Side-chain replacements in a minibinder against a DUF7878 protein

The target was a DUF7878 domain-containing protein from Exiguobacterium.

Target sequence: MSSQITCTYDFLNSPHAISNSSAKDIPTILSIEATFKIMIDHALYLETSLSIFEFYKSLYRWKRQVTSTFTPAFYYFSVEFDHDDEGAIVSMVPHAKQGNIQSIWGDERVNTLFPLDILVTCLFDLERQLRFDLEAYFDIQLDAFIRHIPYTLAKF

Starting binder sequence: MSEKEFKERLAYFFAKRLKETFPEKWEEAKRELGAERAERIVERIGQRFLLDLIDYYPDLLERYKGSSPEEIVEAYWREFLG

Here is the predicted structure of the unmutated complex.
């Protein structure tokens, strides 16, 4: 069972690529990209580019569904890819007190099983940090954007 | 109309309104990606707005109970997207 996980990102667009005046501009919102990496026990599990607002919305929605007694599965799917039968770009699936964090593009040789609380803490910290960094980097108020950022679940 | 058909029509009208609201971006998407792929992307976005309507705006659905799917999408669009 793996013990350490680190998620990092770097924004690919200019800080001026989006502003508060774009809060309803869905094509512009979806065009903003970042590199995203998952390191597991010092191994590179995943490195990809993704629509960072779309990914943020998935974290935001998942976080709001977590309670003291229940942790739902997390899934990130993109409107840009046909994922119906292949799986999520990033998923975290609980099983009792453990969880499995996975990607259809991840290194299959890496062990992705963790204590569930480690994964939940990682994703909560990621959501919080990403909110702060999106607002700081683009000089925006993310609450004005959230309702206009599309997201999807595994099934419609 | 069945619940499934109603939801399918809501998602359809969301996709339609998206293309109408951003016509220059829609034409660009068709050029860059091809018409078939661009249409699939817009349809998936429409389905996501349906989920937002259900999850975040049940009061809107209740307020427009009995209205057509198109009327509901117009109300949503007016309130949140303009």
């Amino acid at each position: 069972m793996s013990s350490q996980i680190t998620c990092t990102y770097d924004f690919l667009n200019s800080p001026h690529a989006i502003s508060n005046s774009s809060a309803k501009d869905i094509p512009t919102i979806l065009s903003i990209e970042a590199t995203f990496k998952i390191m597991i026990d010092h191994a590179l599990y995943l490195e990809t580019s993704l629509s960072i607002f779309e990914f943020y919305k998935s974290l935001y929605r998942w976080k709001r569904q977590v309670t003291s007694t229940f942790t739902p599965a997390f899934y990130y799917f993109s409107v840009e890819f046909d994922h119906d039968d292949e799986g999520a770009i990033v998923s975290m699936v609980p099983h009792a007190k453990q969880g499995n964090i996975q990607s259809i593009w991840g290194d299959e040789r890496v062990n992705t099983l963790f204590p569930l609380d480690i994964l939940v803490t990682c994703l909560f910290d990621l959501e919080r940090q990403l909110r702060f960094d999106l607002e700081a980097y683009f000089d925006i108020q993310l609450d004005a954007f959230i309702r206009h950022i599309p997201y999807t679940l595994a099934k419609f | 109309m069945s619940e499934k058909e109603f939801k399918e029509r809501l998602a359809y009208f969301f996709a339609k309104r998206l293309k109408e609201t951003f016509p220059e971006k829609w034409e660009e998407a068709k050029r860059e990606l091809g018409a078939e792929r661009a249409e699939r992307i817009v349809e998936r976005i429409g389905q996501r707005f349906l989920l937002d309507l259900i999850d975040y705006y049940p009061d809107l659905l209740e307020r427009y109970k009995g209205s057509s799917p198109e009327e509901i999408v117009e109300a949503y669009w007016r309130e949140f997207l303009g």

All structures and binding effects described here were predicted by computation, not measured in a laboratory.

Trial 1 made Phe22Val/Ile45Val/Tyr57Phe in the starting binder, the first reference. Loop residue Phe22 had touched target Asp25, Ile26 and Pro27, Ile45 in helix 3 had touched target Leu30, Val79 and Pro150, and Tyr57 had no lasting contact. Predicted binding deteriorated sharply, and no reliable complex emerged. The smaller valines may have left both patches underfilled.

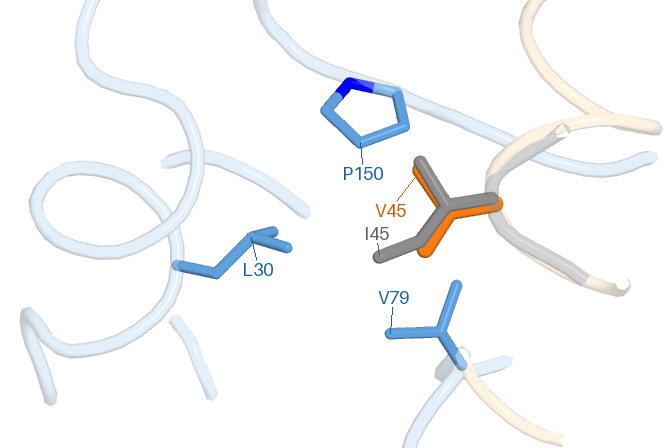
Ile45Val overlaid on the reference pose near target Leu30, Val79 and Pro150, with the old side chain gray, the new orange and target residues blue. Throughout, dashed lines are the polar contacts of just the one model drawn; only those that persist from model to model count as bonds in the text.

Trial 2 tested Arg44Phe/Ile45Leu/Phe80Gln. Ile45 had occupied its hydrophobic patch, while Arg44 and the backbone of Phe80 had hydrogen-bonded to target Val79 and His148, respectively. With these replacements, the binder was predicted to bind far worse. Its placement was uncertain, so contacts could not identify the cause.

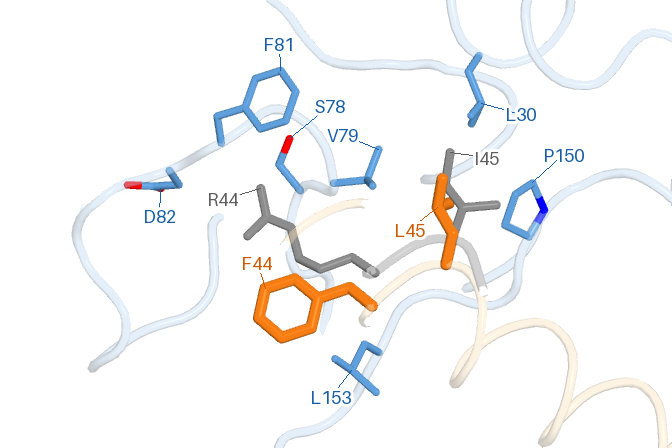
Arg44Phe and Ile45Leu near target Leu30, Val79 and Pro150.

Trial 3 made Phe80Val alone, at the helix 5 position whose backbone had bonded to target His148. In the prediction, this binder appeared to outbind the reference by a wide margin, and it became the new reference. Val80 rested against target Arg147, where a compact hydrophobic group perhaps fitted better than a ring.

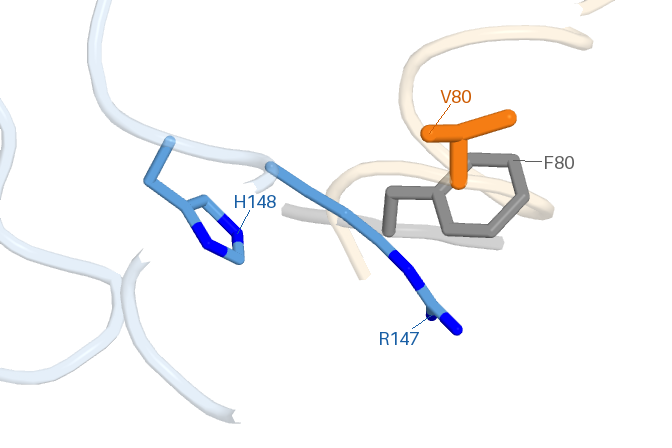
Phe80Val beside target Arg147 and His148.

Trial 4 tested Phe22Val/Trp77Tyr/Gly82Ile. Both aromatic residues had touched target Ile26, and the Gly82 backbone had bonded to target Lys24. Computed binding fell far below the reference, with no dependable binding arrangement. Phe22Val had now accompanied two large losses, suggesting that its ring mattered, though neither trial isolated it.

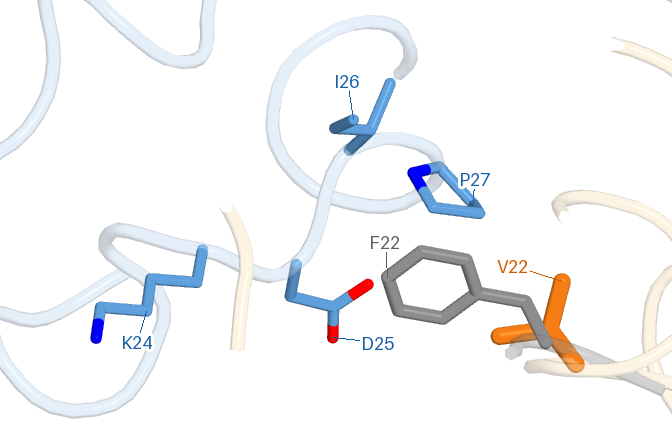
Phe22Val beside target Lys24, Asp25, Ile26 and Pro27.

Trial 5 made Gln47Asn/Arg48Ala in helix 3. Gln47 had touched target Phe156, while Arg48 had formed a salt bridge with target Glu54 and lain against Val79, Pro150, Tyr151 and Thr152. The binder was expected to bind better and became the reference. Asn47 only grazed target Phe156, and Ala48 retained target Pro150 and Tyr151. Relief of crowding may have outweighed the lost salt bridge.

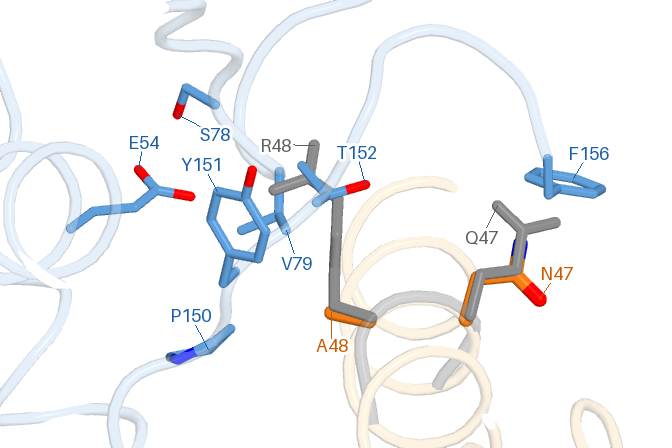
Gln47Asn and Arg48Ala near target Glu54, Pro150, Tyr151 and Phe156.

Trial 6 tested Phe49Glu, replacing a helix 3 ring that had contacted target Ile26. The modelled binder appeared to underperform the reference badly. Glu49 still reached target Ile26, but binder Phe22 lost that contact and binder Ile45 lost target Pro150. Burying a charge against a hydrophobic side chain was probably costly.

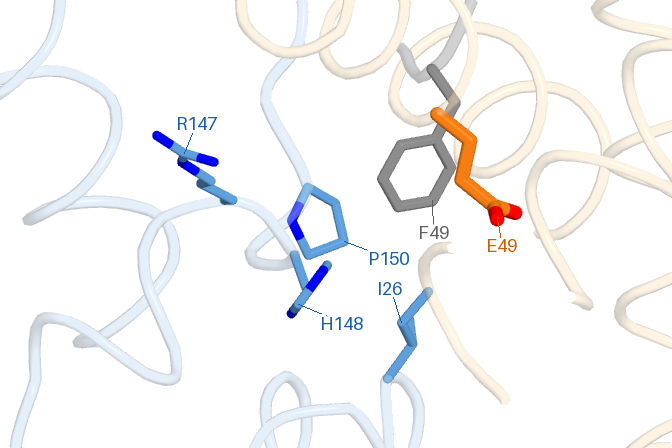
Phe49Glu near target Ile26, His148 and Pro150.

Trial 7 made Ile41Asp in helix 3, where isoleucine had leaned on target Glu80. Predicted binding deteriorated relative to the reference. Asp41 touched target Val79 instead, and binder Arg44 switched its salt bridge from target Asp82 to Asp84. This acidic target loop probably disfavored another negative charge.

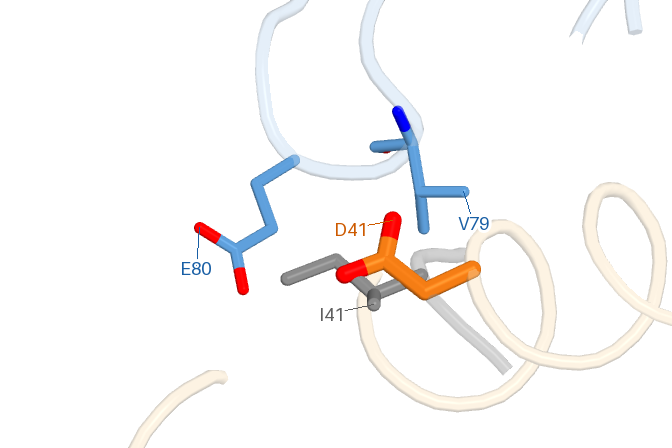
Ile41Asp beside target Val79 and Glu80.

Trial 8 tested Arg44Leu. The arginine had touched target Val79, bonded to its backbone and paired with target Asp82. With leucine in place, the binder was predicted to bind worse. Leu44 kept the packing but neither polar interaction, suggesting that hydrophobic contact alone served this position less well.

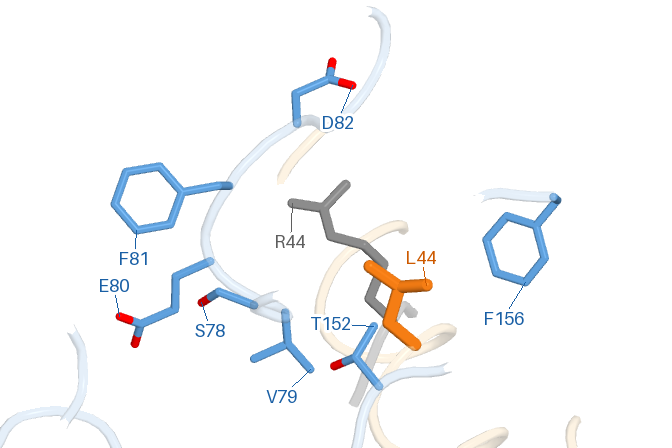
Arg44Leu near target Val79, Glu80 and Asp82.

Trial 9 combined Arg44Lys/Leu50Ala/Tyr56Glu, all in helix 3. Arg44 had engaged target Val79 and Asp82, Leu50 had no consistent partner, and Tyr56 had touched target Arg61. The modelled binder appeared to outbind the reference, and all three replacements were carried forward. Lys44 bonded to the backbones of target Ser78 and Phe81 and paired with Asp84. Glu56 formed a salt bridge with target Arg61, and Ala50 grazed target Phe156, which binder Lys7 and Ala11 now reached. Better charge matching or extra room for that ring could have helped.

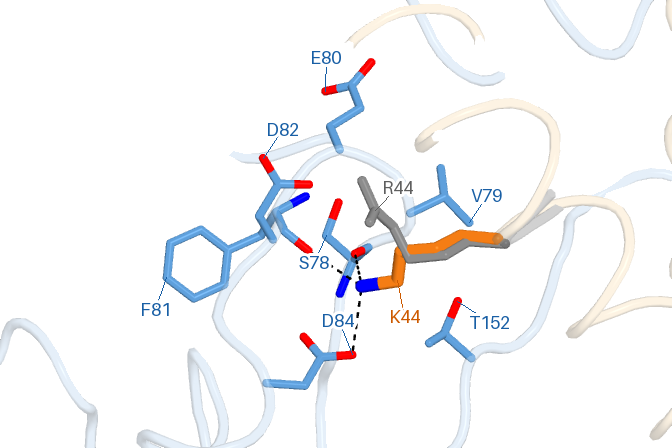
Arg44Lys near target Ser78, Val79, Phe81 and Asp84.

Trial 10 tested Phe49Asn/Asp52Ser/Glu56Ile. Phe49 had contacted target Ile26, His148 and Pro150, and both acids had paired with target Arg61. Computed binding dropped steeply, and the binder could not be placed reliably. Removing the ring and both charges probably weakened hydrophobic and electrostatic attraction together.

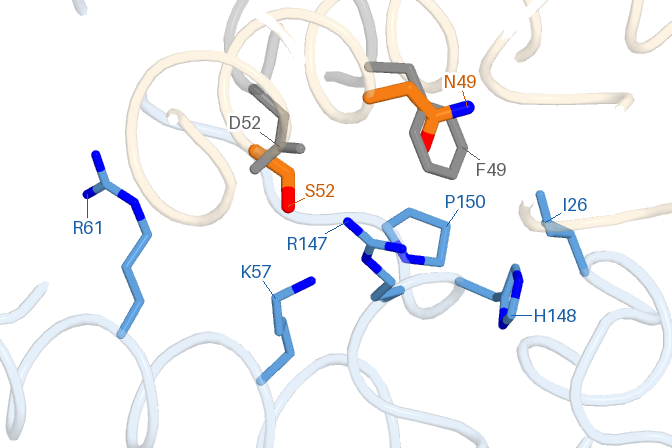
Phe49Asn and Asp52Ser near target Ile26, Arg61, His148 and Pro150.

Trial 11 made Phe22Tyr/Glu56Leu. Phe22 had covered target Asp25 through Pro27, and Glu56 had paired with target Arg61. The resulting binder was expected to bind worse. Tyr22 added hydrogen bonds to the target backbone at Lys24 and Ile26, while Leu56 touched target Arg61 without a salt bridge. The new bonds perhaps failed to repay the lost charge pair.

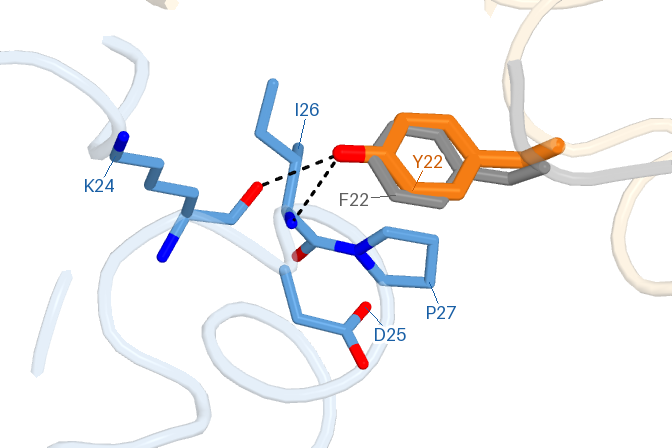
Phe22Tyr beside target Lys24, Asp25, Ile26 and Pro27.

Trial 12 tested Lys25Leu/Phe49Leu. Lys25 in helix 2 had touched target Pro27, and Phe49 had sat among target Ile26, His148 and Pro150. In the prediction, the binder appeared to fall far short of the reference. Leu25 kept its contact, but Leu49 held none consistently, suggesting that position 49 needed the ring's reach as well as hydrophobicity.

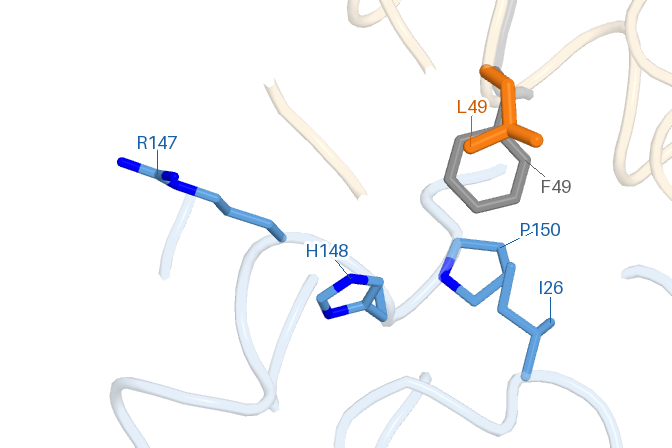
Phe49Leu near target Ile26, His148 and Pro150.

Trial 13 made Glu56Asp, shortening the acid that had lain against and paired with target Arg61. Predicted binding held roughly steady, and the reference kept Glu56. Asp56 preserved the salt bridge, so charge seemed to matter more than length.

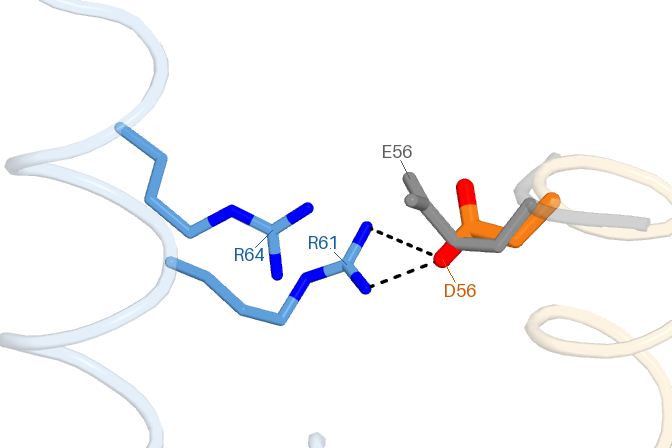
Glu56Asp beside target Arg61 and Arg64.

Trial 14 tested Phe49Pro/Leu81Met. Phe49 had touched target Ile26, His148 and Pro150, and Leu81 in helix 5 had met target His148 through packing and a backbone hydrogen bond. The binder was predicted to bind much worse. Pro49 made no stable contact, while Met81 still touched target His148 but bonded to target Lys24. Besides removing the ring, proline may have distorted helix 3.

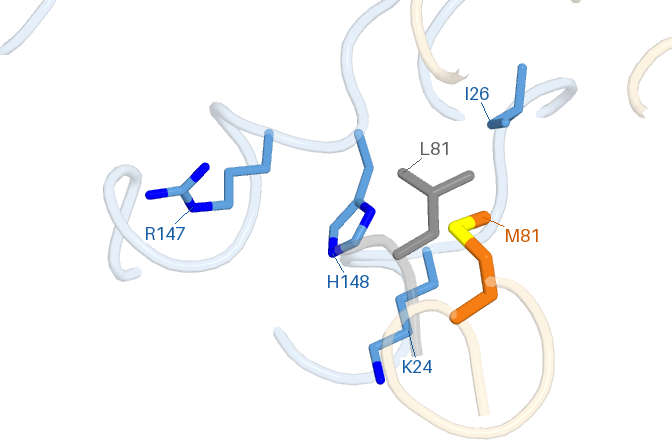
Leu81Met near target Lys24, Ile26, Arg147 and His148.

Trial 15 combined Lys7Arg/Lys44Arg/Val80Gly. Lys7 in helix 1 had touched target Phe156, Lys44 had gripped the target's acidic loop, and Val80 had grazed target Arg147. The modelled binder appeared to underperform the reference greatly. Arg7 lost its contact, Arg44 bonded to target Val79 without lysine's salt bridge, and Gly80 only brushed the target. These losses, or glycine loosening its helix, could have been responsible.

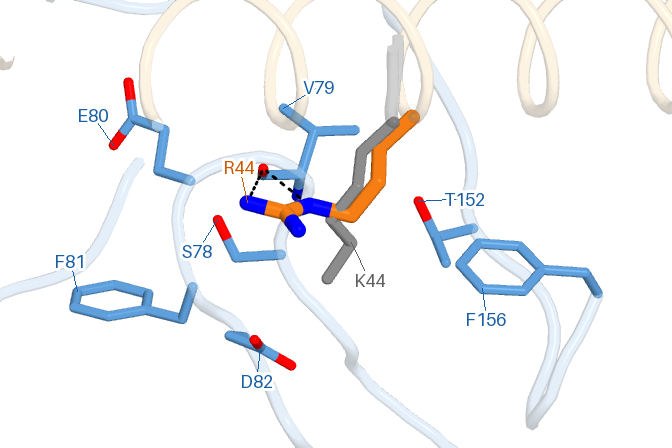
Lys44Arg near target Ser78, Val79, Phe81 and Phe156.

Trial 16 made Arg37Glu/Leu51Val in helix 3. Arg37 had bonded to the backbone of target Glu80, and Leu51 had touched target Leu153 and Phe156. Computed binding stayed about level, and the reference was retained. Glu37 only skimmed target Glu80, while Val51 kept both partners, suggesting some tolerance at these positions.

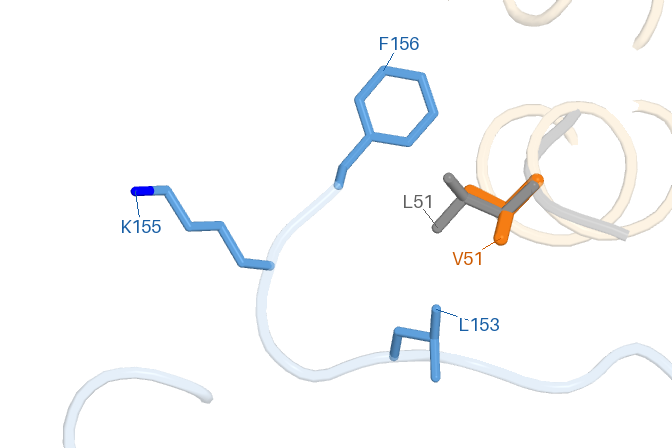
Leu51Val beside target Leu153, Lys155 and Phe156.

Trial 17 tested Lys7Trp/Ile41Met/Glu56Trp, at positions that had contacted target Phe156, Glu80 and Arg61, respectively. With these in place, the binder was expected to bind worse. Each kept its partner, Met41 added target Val79, and Trp56 spread over target Lys57, Tyr60 and Arg64. The broader packing may not have compensated for the lost salt bridge.

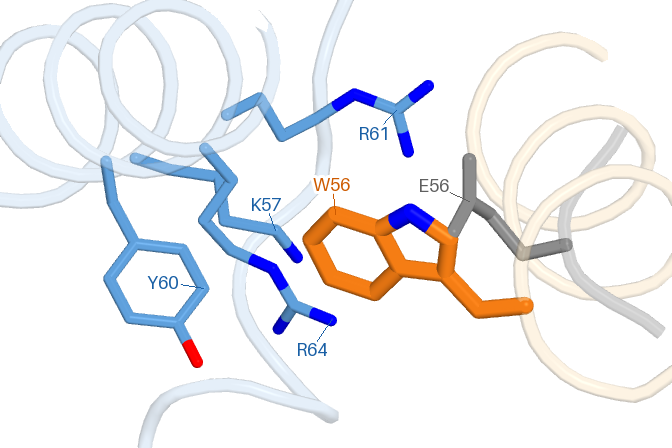
Glu56Trp near target Lys57, Tyr60, Arg61 and Arg64.

Trial 18 made Lys25Arg/Ala48Val. Lys25 had rested on target Pro27, and Ala48 on target Pro150. In the prediction, the binder appeared to trail far behind the reference. Arg25 gained polar bonds to target Asp25 and Thr28, and Val48 added target Tyr151, but binder Lys7 and Ala11 lost target Phe156. Extra bulk at position 48 may have shifted the interface, though it was not tested alone.

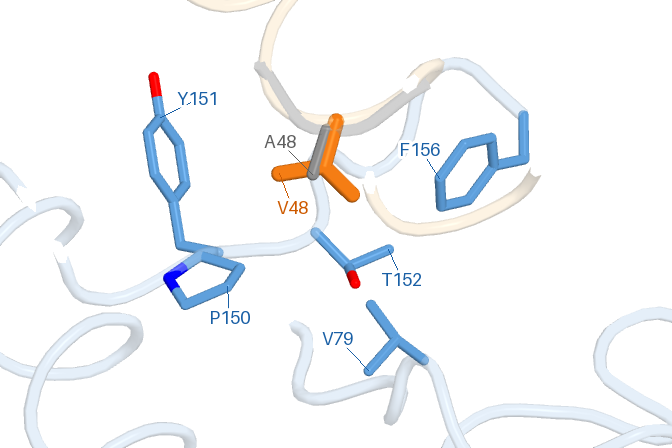
Ala48Val near target Val79, Pro150, Tyr151 and Phe156.

The best design overall came from trial 9. It carried Arg44Lys/Gln47Asn/Arg48Ala/Leu50Ala/Tyr56Glu/Phe80Val and was predicted to bind far better than the start, with a confidently modelled interface.

Final binder sequence: MSEKEFKERLAYFFAKRLKETFPEKWEEAKRELGAERAERIVEKIGNAFALDLIDEYPDLLERYKGSSPEEIVEAYWREVLG

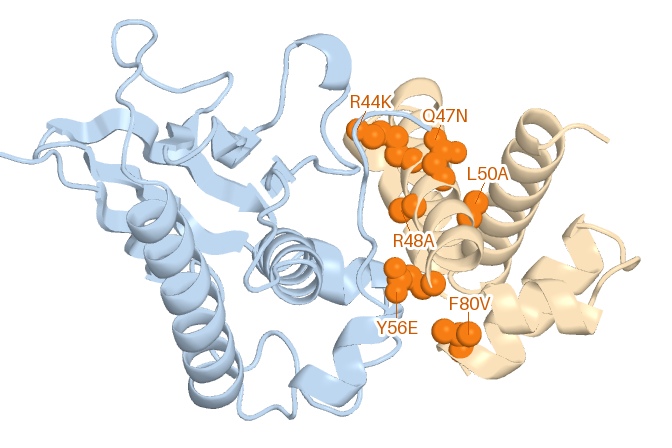
The final complex, with the target pale blue, the binder pale orange and side chains differing from the start as orange spheres.

The predictions favored a hydrophobic center flanked by matched charges. At the center, binder Phe49 supplied a ring against target Ile26, His148 and Pro150, and every variant lacking it fared far worse. Binder Phe22, on target Ile26 and Pro27, and binder Ile45, on target Leu30, Val79 and Pro150, also seemed worth keeping, although neither was changed alone. On the flanks, the predictions favored a positive hydrogen-bond donor at binder position 44, lysine in the best design, facing the target's acidic loop, and either acid at position 56 facing target Arg61.

Compact side chains were favored elsewhere in the binder: valine at 80 and, on evidence from combined replacements, alanine at 48 and 50. The predictions argued against acids at 41 or 49 and leucine at 44, and more tentatively against bulk at 48, hydrophobic residues at 56 and glycine at 80.